Scientist: A leucine on one of the target's helices lies against several side chains of our nanobody at once, with charged and polar residues around it. The target is a HECT domain-containing protein from Guillardia theta, possibly just one domain of it.

Target sequence: MLSVFSPEEMQQKLWSDLQWDEIKLEKIVRPGPMWPEDKEQINWLRKEMLAMDMPQRRAFIKFVTASVCMPPEENPIIVHPQVTSRKDMEDWDRKLPTCRTCANYLYLPPYSSHLILQERLGKAIWEEHIAFD

Starting nanobody: QVQLVETGGGLVQPGGSLKLSCAASGSIDSINVMGWYRQAPGKQRELVATMIGDRPKISEDSVKGRFTISRDNAKNTVYLQMNSLKPEDTAVYYCNAANTDKDFEEYWGQGTQVTVSS

Backbone model:
Amino acid sequence: MLSVFSPEEMQQKLWSDLQWDEIKLEKIVRPGPMWPEDKEQINWLRKEMLAMDMPQRRAFIKFVTASVCMPPEENPIIVHPQVTSRKDMEDWDRKLPTCRTCANYLYLPPYSSHLILQERLGKAIWEEHIAFD
Amino acid sequence: QVQLVETGGGLVQPGGSLKLSCAASGSIDSINVMGWYRQAPGKQRELVATMIGDRPKISEDSVKGRFTISRDNAKNTVYLQMNSLKPEDTAVYYCNAANTDKDFEEYWGQGTQVTVSS
């Protein structure tokens, strides 16, 4: 049919999809409905995403969406609190984030601090991405 | 139990430098994350820098290039080197440590005041 002008233009389009700022993150990373009011975990997550270098951004997107492209605004990453039905809120810090990639859902424990979230998120991304235990 | 002792805070003029130290003692065998938060008056406590194992990270954009986190050979002490200090760096700086392998307990120091003023 029509020939494309340049493979480089196609590669740049795919590559640039992982460029995000605060405004973009508010559109493509959204809290699910079950968060207790004013929980800071969503803000901590977005701060962590802003600080990611490009390899980390690729790993995070693959972890949540199973894709190499940034999700479109009409199918954003929805962040749900990963809670047990019961009881022991201290146990939430032990858990790693999980996901349902078919839905772009990230299940994020309501971690007690930003530092814990930073460590747990990094561990989940690298272990899921790199190592097979 | 784990105790964290911060030292190195004080009053300094703009453009000056300070080096904060945080020494951990007690049941520290599995402490694998240490870091620095700060809290200015009337503001929320914010994460500044973290040492996860031997991997440093600056988490606050306004201090990139000016602050460095490091660890000595004992792994029980982390340092925050703060250069080119500005009045907006004035805050209480808190050391924080955690075990993220087993019990996930967090420990906090008492804080050390850093004041940047002429």
């Amino acid at each position: 049919m029509l020939s494309v002008f340049s493979p480089e233009e196609m590669q740049q389009k795919l590559w640039s999809d992982l460029q995000w700022d605060e405004i973009k993150l508010e559109k493509i990373v959204r809290p699910g409905p079950m968060w207790p009011e004013d929980k800071e975990q969503i803000n901590w997550l977005r701060k962590e995403m802003l600080a990611m270098d490009m390899p980390q951004r690729r790993a995070f997107i693959k972890f949540v969406t199973a894709s190499v492209c940034m999700p479109p605004e009409e199918n954003p990453i929805i962040v749900h609190p990963q809670v047990t039905s019961r009881k022991d809120m201290e146990d939430w810090d032990r858990k790693l984030p999980t996901c349902r990639t078919c839905a772009n859902y990230l299940y994020l424990p309501p971690y007690s601090s930003h530092l814990i979230l930073q460590e747990r998120l990094g561990k989940a991304i690298w272990e899921e991405h790199i190592a097979f235990d | 139990q784990v105790q964290l002792v911060e030292t190195g805070g004080g009053l300094v003029q703009p453009g000056g430098s300070l080096k904060l130290s945080c020494a951990a003692s007690g049941s520290i065998d599995s402490i694998n994350v240490m870091g620095w938060y700060r809290q200015a008056p009337g503001k929320q406590r914010e994460l500044v820098a973290t040492m996860i194992g031997d991997r440093p990270k600056i988490s606050e954009d306004s201090v990139k290039g000016r602050f460095t986190i490091s660890r000595d050979n004992a792994k029980n002490t982390v340092y925050l080197q703060m250069n080119s200090l500005k009045p907006e760096d004035t805050a209480v700086y808190y050391c924080n440590a955690a075990n993220t392998d087993k019990d996930f307990e967090e420990y906090w120091g008492q804080g050390t005041q850093v004041t940047v003023s002429s």

Colleague: That leucine is the target's L115, numbering sequentially along each chain rather than by an antibody scheme. Every structure and binding change we discuss is a computational prediction, not an observation.

Scientist: The binder's F104, in CDR3, rests against the target's D93, R94 and R120. Does F104I cost us anything in binding?

Colleague: Yes, binding is predicted to weaken, so the starting design remains the running best. Isoleucine keeps D93 and R94 but misses R120, probably for want of a broad ring. The binder's D103 gains a salt bridge to R94, but its D101 comes near the target's like-charged E119.

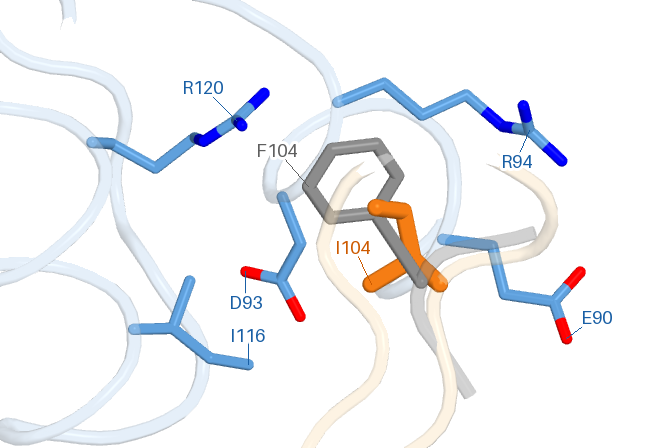
F104I beside target D93, R94 and R120, with the old side chain gray, the new one orange and target residues blue. Dashes in these pictures mark polar contacts in a single prediction; the text counts only contacts that most of the models share.

Scientist: A98, also in CDR3, only grazes the target's L115 and I116. Would A98V likely compromise the binder's hold?

Colleague: Unlikely; the hold is predicted to tighten, and this mutant becomes the running best. Valine settles against I116, its extra methyl groups presumably filling hydrophobic space that alanine leaves empty.

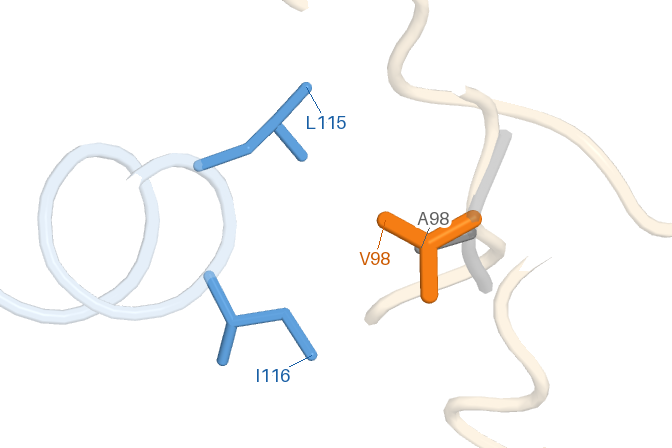
A98V beside target L115 and I116.

Scientist: The binder's T100 lies against the target's E119 and hydrogen-bonds to it, while its backbone bonds to R120. F104 covers D93, R94 and R120. Estimate the effect of T100D with F104D.

Colleague: It likely impairs binding severely, and we keep neither. No reliable bound arrangement emerges. Carboxylates near the acidic E119 and D93 could be repelled, and the ring is gone too, but the two substitutions can't be judged separately.

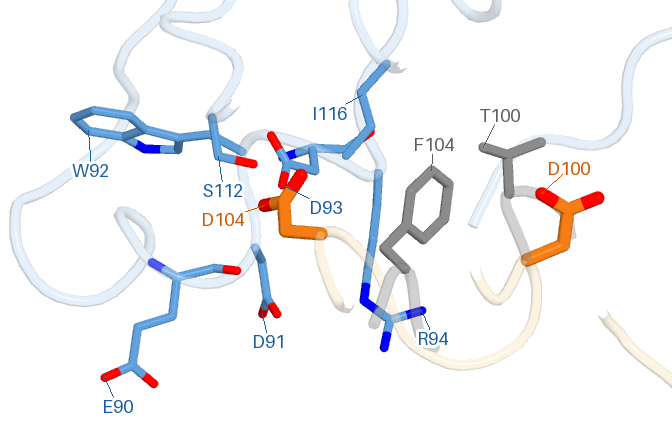
T100D and F104D, laid onto the earlier design's pose, near target D93, R94 and I116.

Scientist: G35, in CDR1, just brushes the target's L115. Sort G35I: stronger binder, weaker binder, or no change?

Colleague: A much weaker binder, by prediction, so glycine stays. Again the complex can't be placed with confidence. A branched side chain may crowd the space L115 occupies, or disturb the nanobody's own fold.

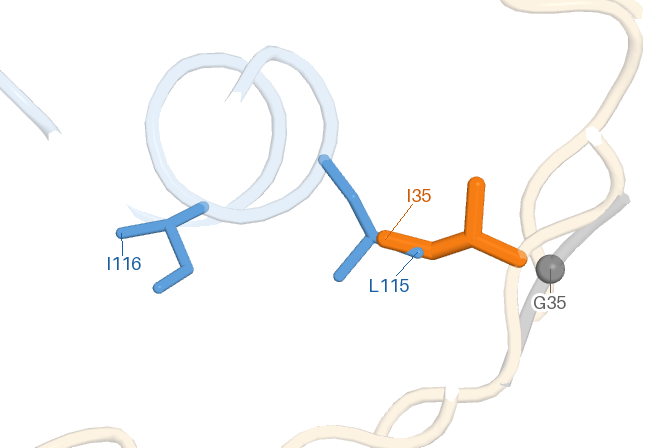
G35I, laid onto the earlier design's pose, near target L115 and I116.

Scientist: E106, in CDR3, hydrogen-bonds to the target's S113 and leans on I116. Is there a cost to E106Q?

Colleague: No, it gains predicted binding and becomes the running best. Glutamine keeps I116 and bonds to S112 instead. A neutral amide may be easier to bury here than a carboxylate, especially with the target's D93 nearby. Other contacts shift too, with the binder's I52 gaining Q118 and its V33 losing E119, so the cause may not be purely local.

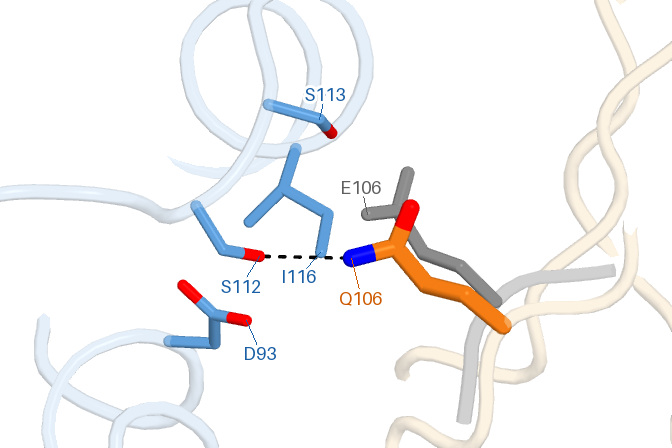
E106Q among target D93, S112, S113 and I116.

Scientist: V33 in CDR1 touches the target's L115, and S59 in CDR2 hydrogen-bonds to Q118. Would V33A with S59V compromise the hold?

Colleague: Unlikely; the modelled hold tightens, and both enter the running best. A33 still meets L115, while V59 gives up the hydrogen bond and only skims E48, A51, H114 and Q118. The binder's I52 now reaches L115 as Y37, L47 and N96 ease away from it, and Q106 adds a bond to S113. The binder may be seated better, though neither substitution can take the credit alone.

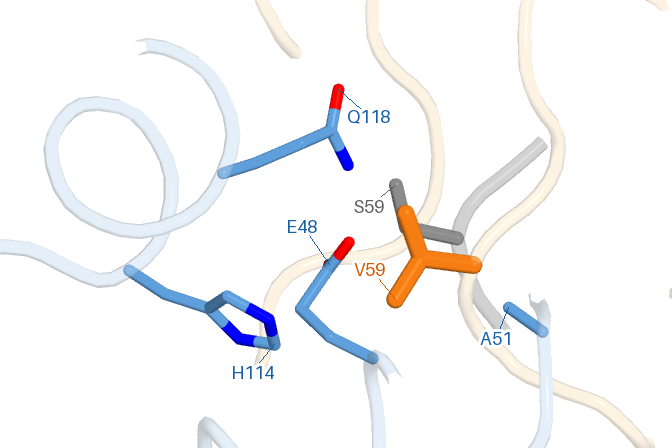
S59V near target E48, A51, H114 and Q118.

Scientist: The binder's D103 makes only glancing contact with the target's R94. What's your estimate for D103P?

Colleague: It likely impairs binding, so aspartate stays. Proline is just as marginal against R94, so contacts don't explain it. It may constrain CDR3 awkwardly, or the loop may miss a negative charge near that arginine.

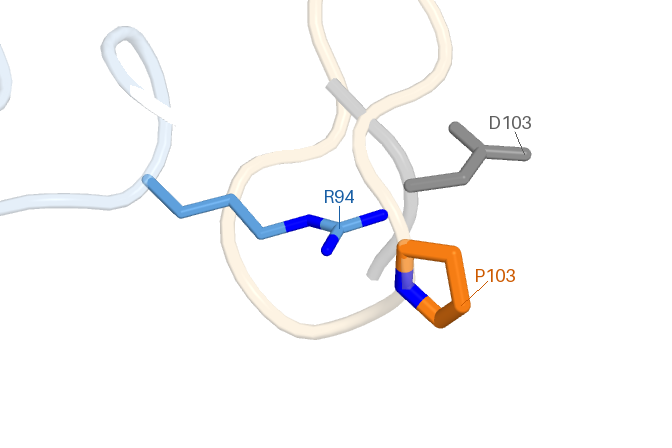
D103P beside target R94.

Scientist: I52, in CDR2, lies across the target's L115, Q118 and E119. Which bin for I52L?

Colleague: No change predicted, and we keep isoleucine. Leucine loses L115 but retains Q118 and E119, so similar hydrophobic bulk seems to be enough.

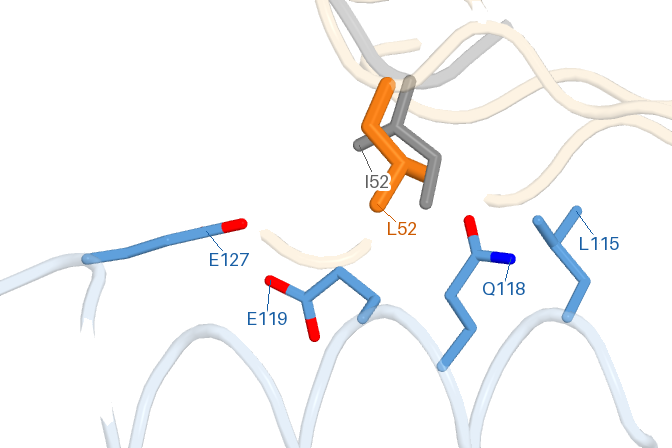
I52L beside target L115, Q118 and E119.

Scientist: K57, in CDR2, forms a salt bridge with the target's E48 and touches A51. F104 still sits on D93, R94 and R120. Does K57R with F104G cost us anything?

Colleague: Yes, predicted binding drops, and the mutant is set aside. R57 only brushes E48, Q56 and Q118, and G104 hardly reaches D93 and R94. The binder's N32 gains a hydrogen bond to E119, apparently without compensating. Given F104I, I suspect the missing ring, but the salt bridge disappears as well.

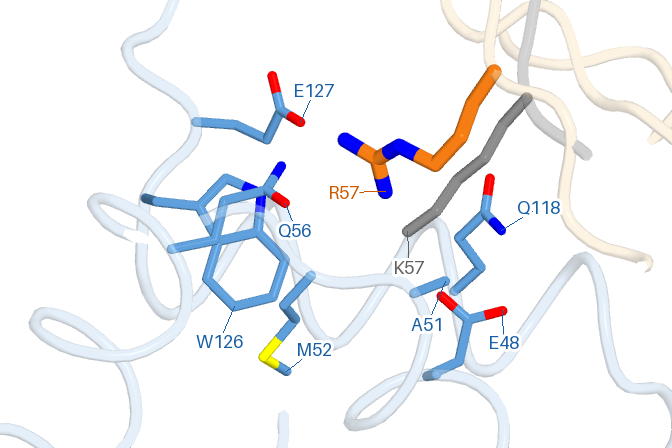
K57R near target E48, A51, Q56 and Q118.

Scientist: The binder's V59 skims the target's E48, A51, H114 and Q118, and D103 grazes R94. Would V59P with D103I compromise the hold?

Colleague: Yes, it is expected to loosen, so neither is kept. Both new residues touch the target only lightly, and the binder's K57 slips off A51. Proline could distort the strand, or losing the aspartate could matter, as D103P also suggests. This pair can't tell us which.

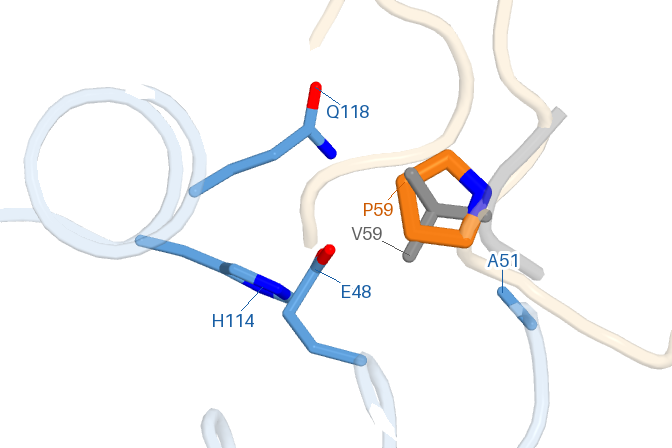
V59P near target E48, A51, H114 and Q118.

Scientist: Back to the binder's K57, on the target's E48 and A51, and F104, on D93, R94 and R120. Estimate K57R with F104Y.

Colleague: It likely maintains binding, leaving the running best unchanged. R57 keeps the salt bridge and adds hydrogen bonds to Q56 and the backbone of E48. Y104 extends to I116 and bonds to E119 and R120, while the binder's K102 loses its backbone bond to R94. New polar bonds may merely replace bonds to water. Since arginine is tolerated here, glycine looks the likelier problem in the earlier pairing.

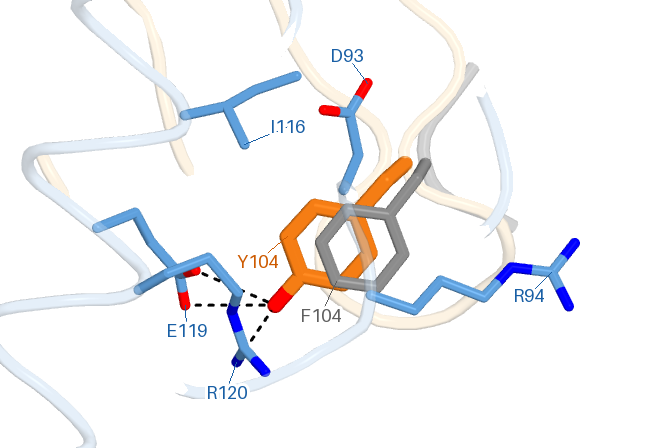
F104Y among target D93, R94, I116, E119 and R120.

Scientist: K102, in CDR3, hydrogen-bonds through its backbone to the target's R94. Where would you sort K102E?

Colleague: Under no change, as computed, so lysine stays. Glutamate makes the same backbone bond, which probably explains why reversing the side chain's charge matters so little.

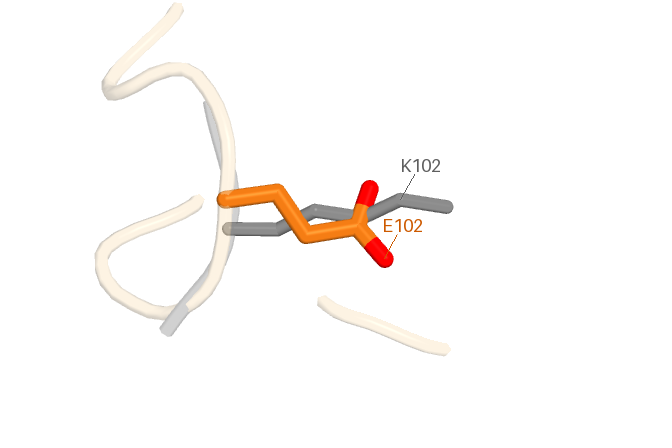
K102E, with no target residue close enough to be drawn.

Scientist: The binder's A33 rests on the target's L115. Does A33T cost any binding?

Colleague: No cost; predicted binding holds, and we stay with alanine. Threonine touches both L115 and E119, and the binder's Y37 and N96 return to L115, but Q106 loses its bond to S113. These shifts may roughly cancel.

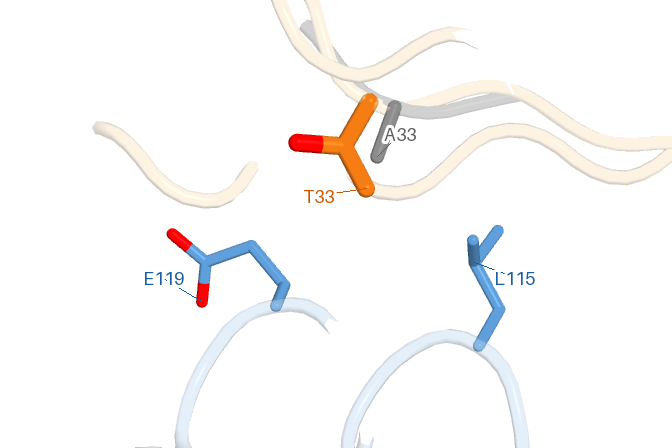
A33T beside target L115 and E119.

Scientist: I31, in CDR1, has no lasting contact with the target, while F104 has D93, R94 and R120. Would I31L with F104Y compromise the hold?

Colleague: Unlikely; the hold probably stays the same, and neither is carried forward. L31 stays clear of the target too. Y104 again bonds to E119 and R120 while the binder's K102 loses its bond to R94, so tyrosine looks like an even trade.

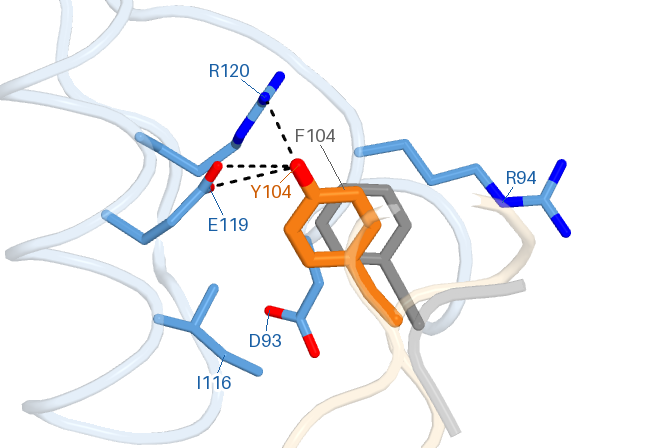
F104Y beside target D93, R94, I116, E119 and R120.

Scientist: N96, in CDR3, now only brushes the target's S113 and L115. Does N96S improve, impair or maintain binding?

Colleague: It likely maintains it, and asparagine stays. Serine just grazes L115. The binder's Y37 regains that leucine as I52 loses it, and Q106 lets go of S112 and I116. Evidently the predictions tolerate some reshuffling here.

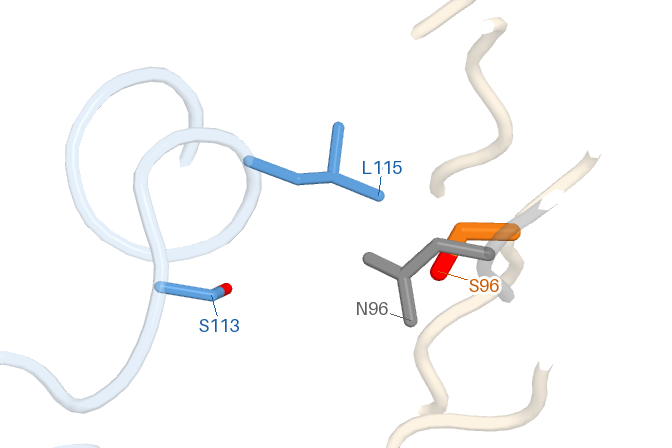
N96S near target S113 and L115.

Scientist: In CDR2, I52 spans the target's L115, Q118 and E119, and V59 lightly touches E48, A51, H114 and Q118. Which bin for I52A with V59G?

Colleague: A far weaker predicted binder, which we discard. Neither small residue keeps steady contact, and the binder's K57 loses A51. Removing both side chains probably strips much of CDR2's cover from the helix. I52 has the closer contacts, but its share of the loss isn't isolated.

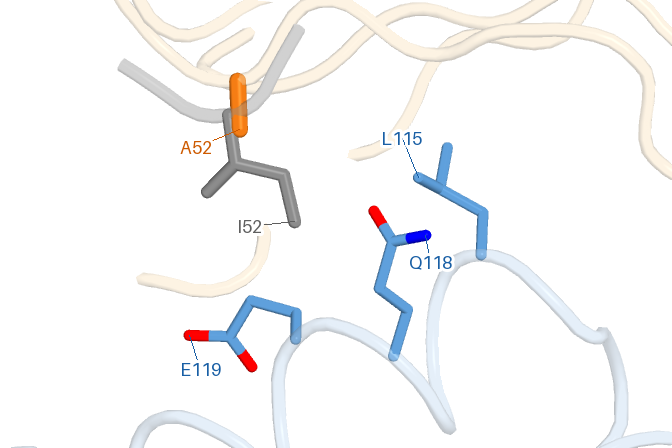
I52A beside target L115, Q118 and E119.

Scientist: The binder's K102 has its backbone bond to the target's R94, and F104 lies on D93, R94 and R120. Does K102D with F104Y cost us anything?

Colleague: No, binding is expected to hold, with no change to the running best. D102 scarcely meets R94, and Y104 once more bonds to E119 and R120. That backbone bond seems dispensable, at least alongside tyrosine.

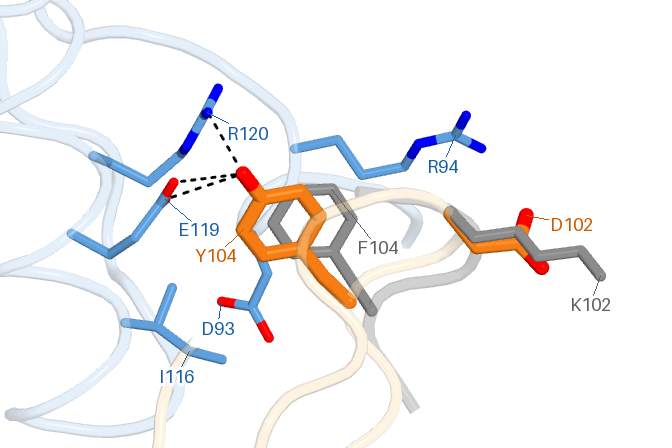
F104Y and K102D near target D93, R94, E119 and R120.

Scientist: M34 in CDR1 grazes the target's L115, and I58 in CDR2 grazes A51. Would M34Y with I58Y compromise the hold?

Colleague: Unlikely; the modelled hold is about the same, and neither is adopted. Both tyrosines remain marginal contacts, and the binder's K57 loses A51. Their side chains probably point away from the interface.

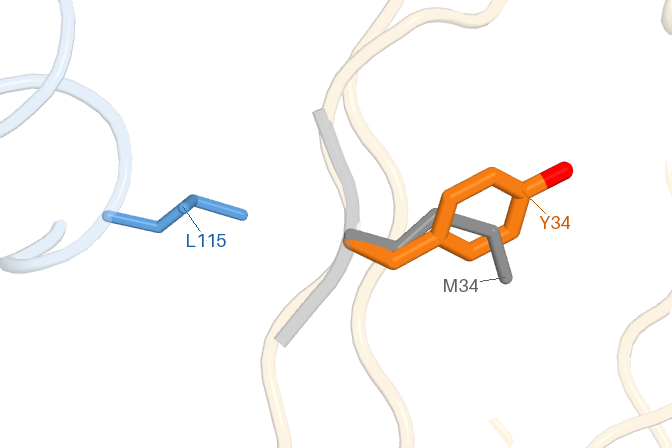
M34Y near target L115.

Scientist: So which design is best overall?

Colleague: The one carrying V33A, S59V, A98V and E106Q. It is predicted to bind far better than the start, with a confidently modelled interface that also pairs the binder's framework E46 and E60 with the target's K47.

Final nanobody: QVQLVETGGGLVQPGGSLKLSCAASGSIDSINAMGWYRQAPGKQRELVATMIGDRPKIVEDSVKGRFTISRDNAKNTVYLQMNSLKPEDTAVYYCNAVNTDKDFEQYWGQGTQVTVSS

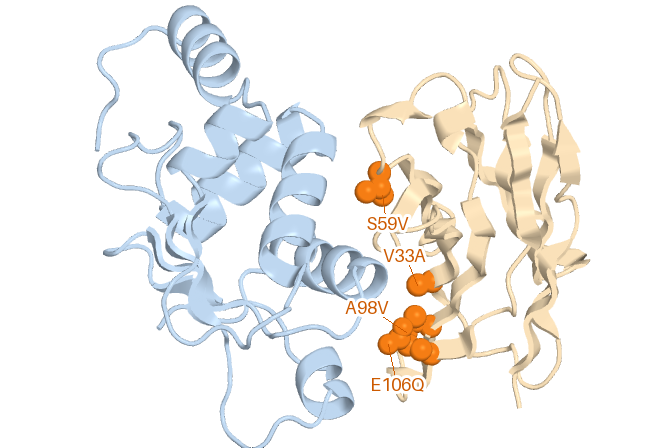
The whole final complex, with the target pale blue, the binder pale orange and side chains that differ from the start as orange spheres.

Scientist: What does this target want from a binder?

Colleague: The predictions favor a fitted hydrophobic cover over the target's L115 and I116. On the binder, that means a small residue at 33, valine at 98, isoleucine or leucine at 52, and glycine left at 35. Valine at 59 is favored together with alanine at 33.

Around that, they favor an aromatic ring at 104 against the target's D93, R94 and R120, and neutral glutamine at 106 by S112 and S113. The best design also keeps the binder's Y37 bonded to the backbone of L115, T50 to Q118 and T100 to E119, with a positive residue at 57 facing E48. The side chain at 102 seems to matter little.

They disfavor isoleucine at 35, proline at 103, losing the ring at 104, aspartates at both 100 and 104, and shrinking 52 and 59 together. Extra hydrogen bonds, such as tyrosine makes at 104, need not improve predicted binding.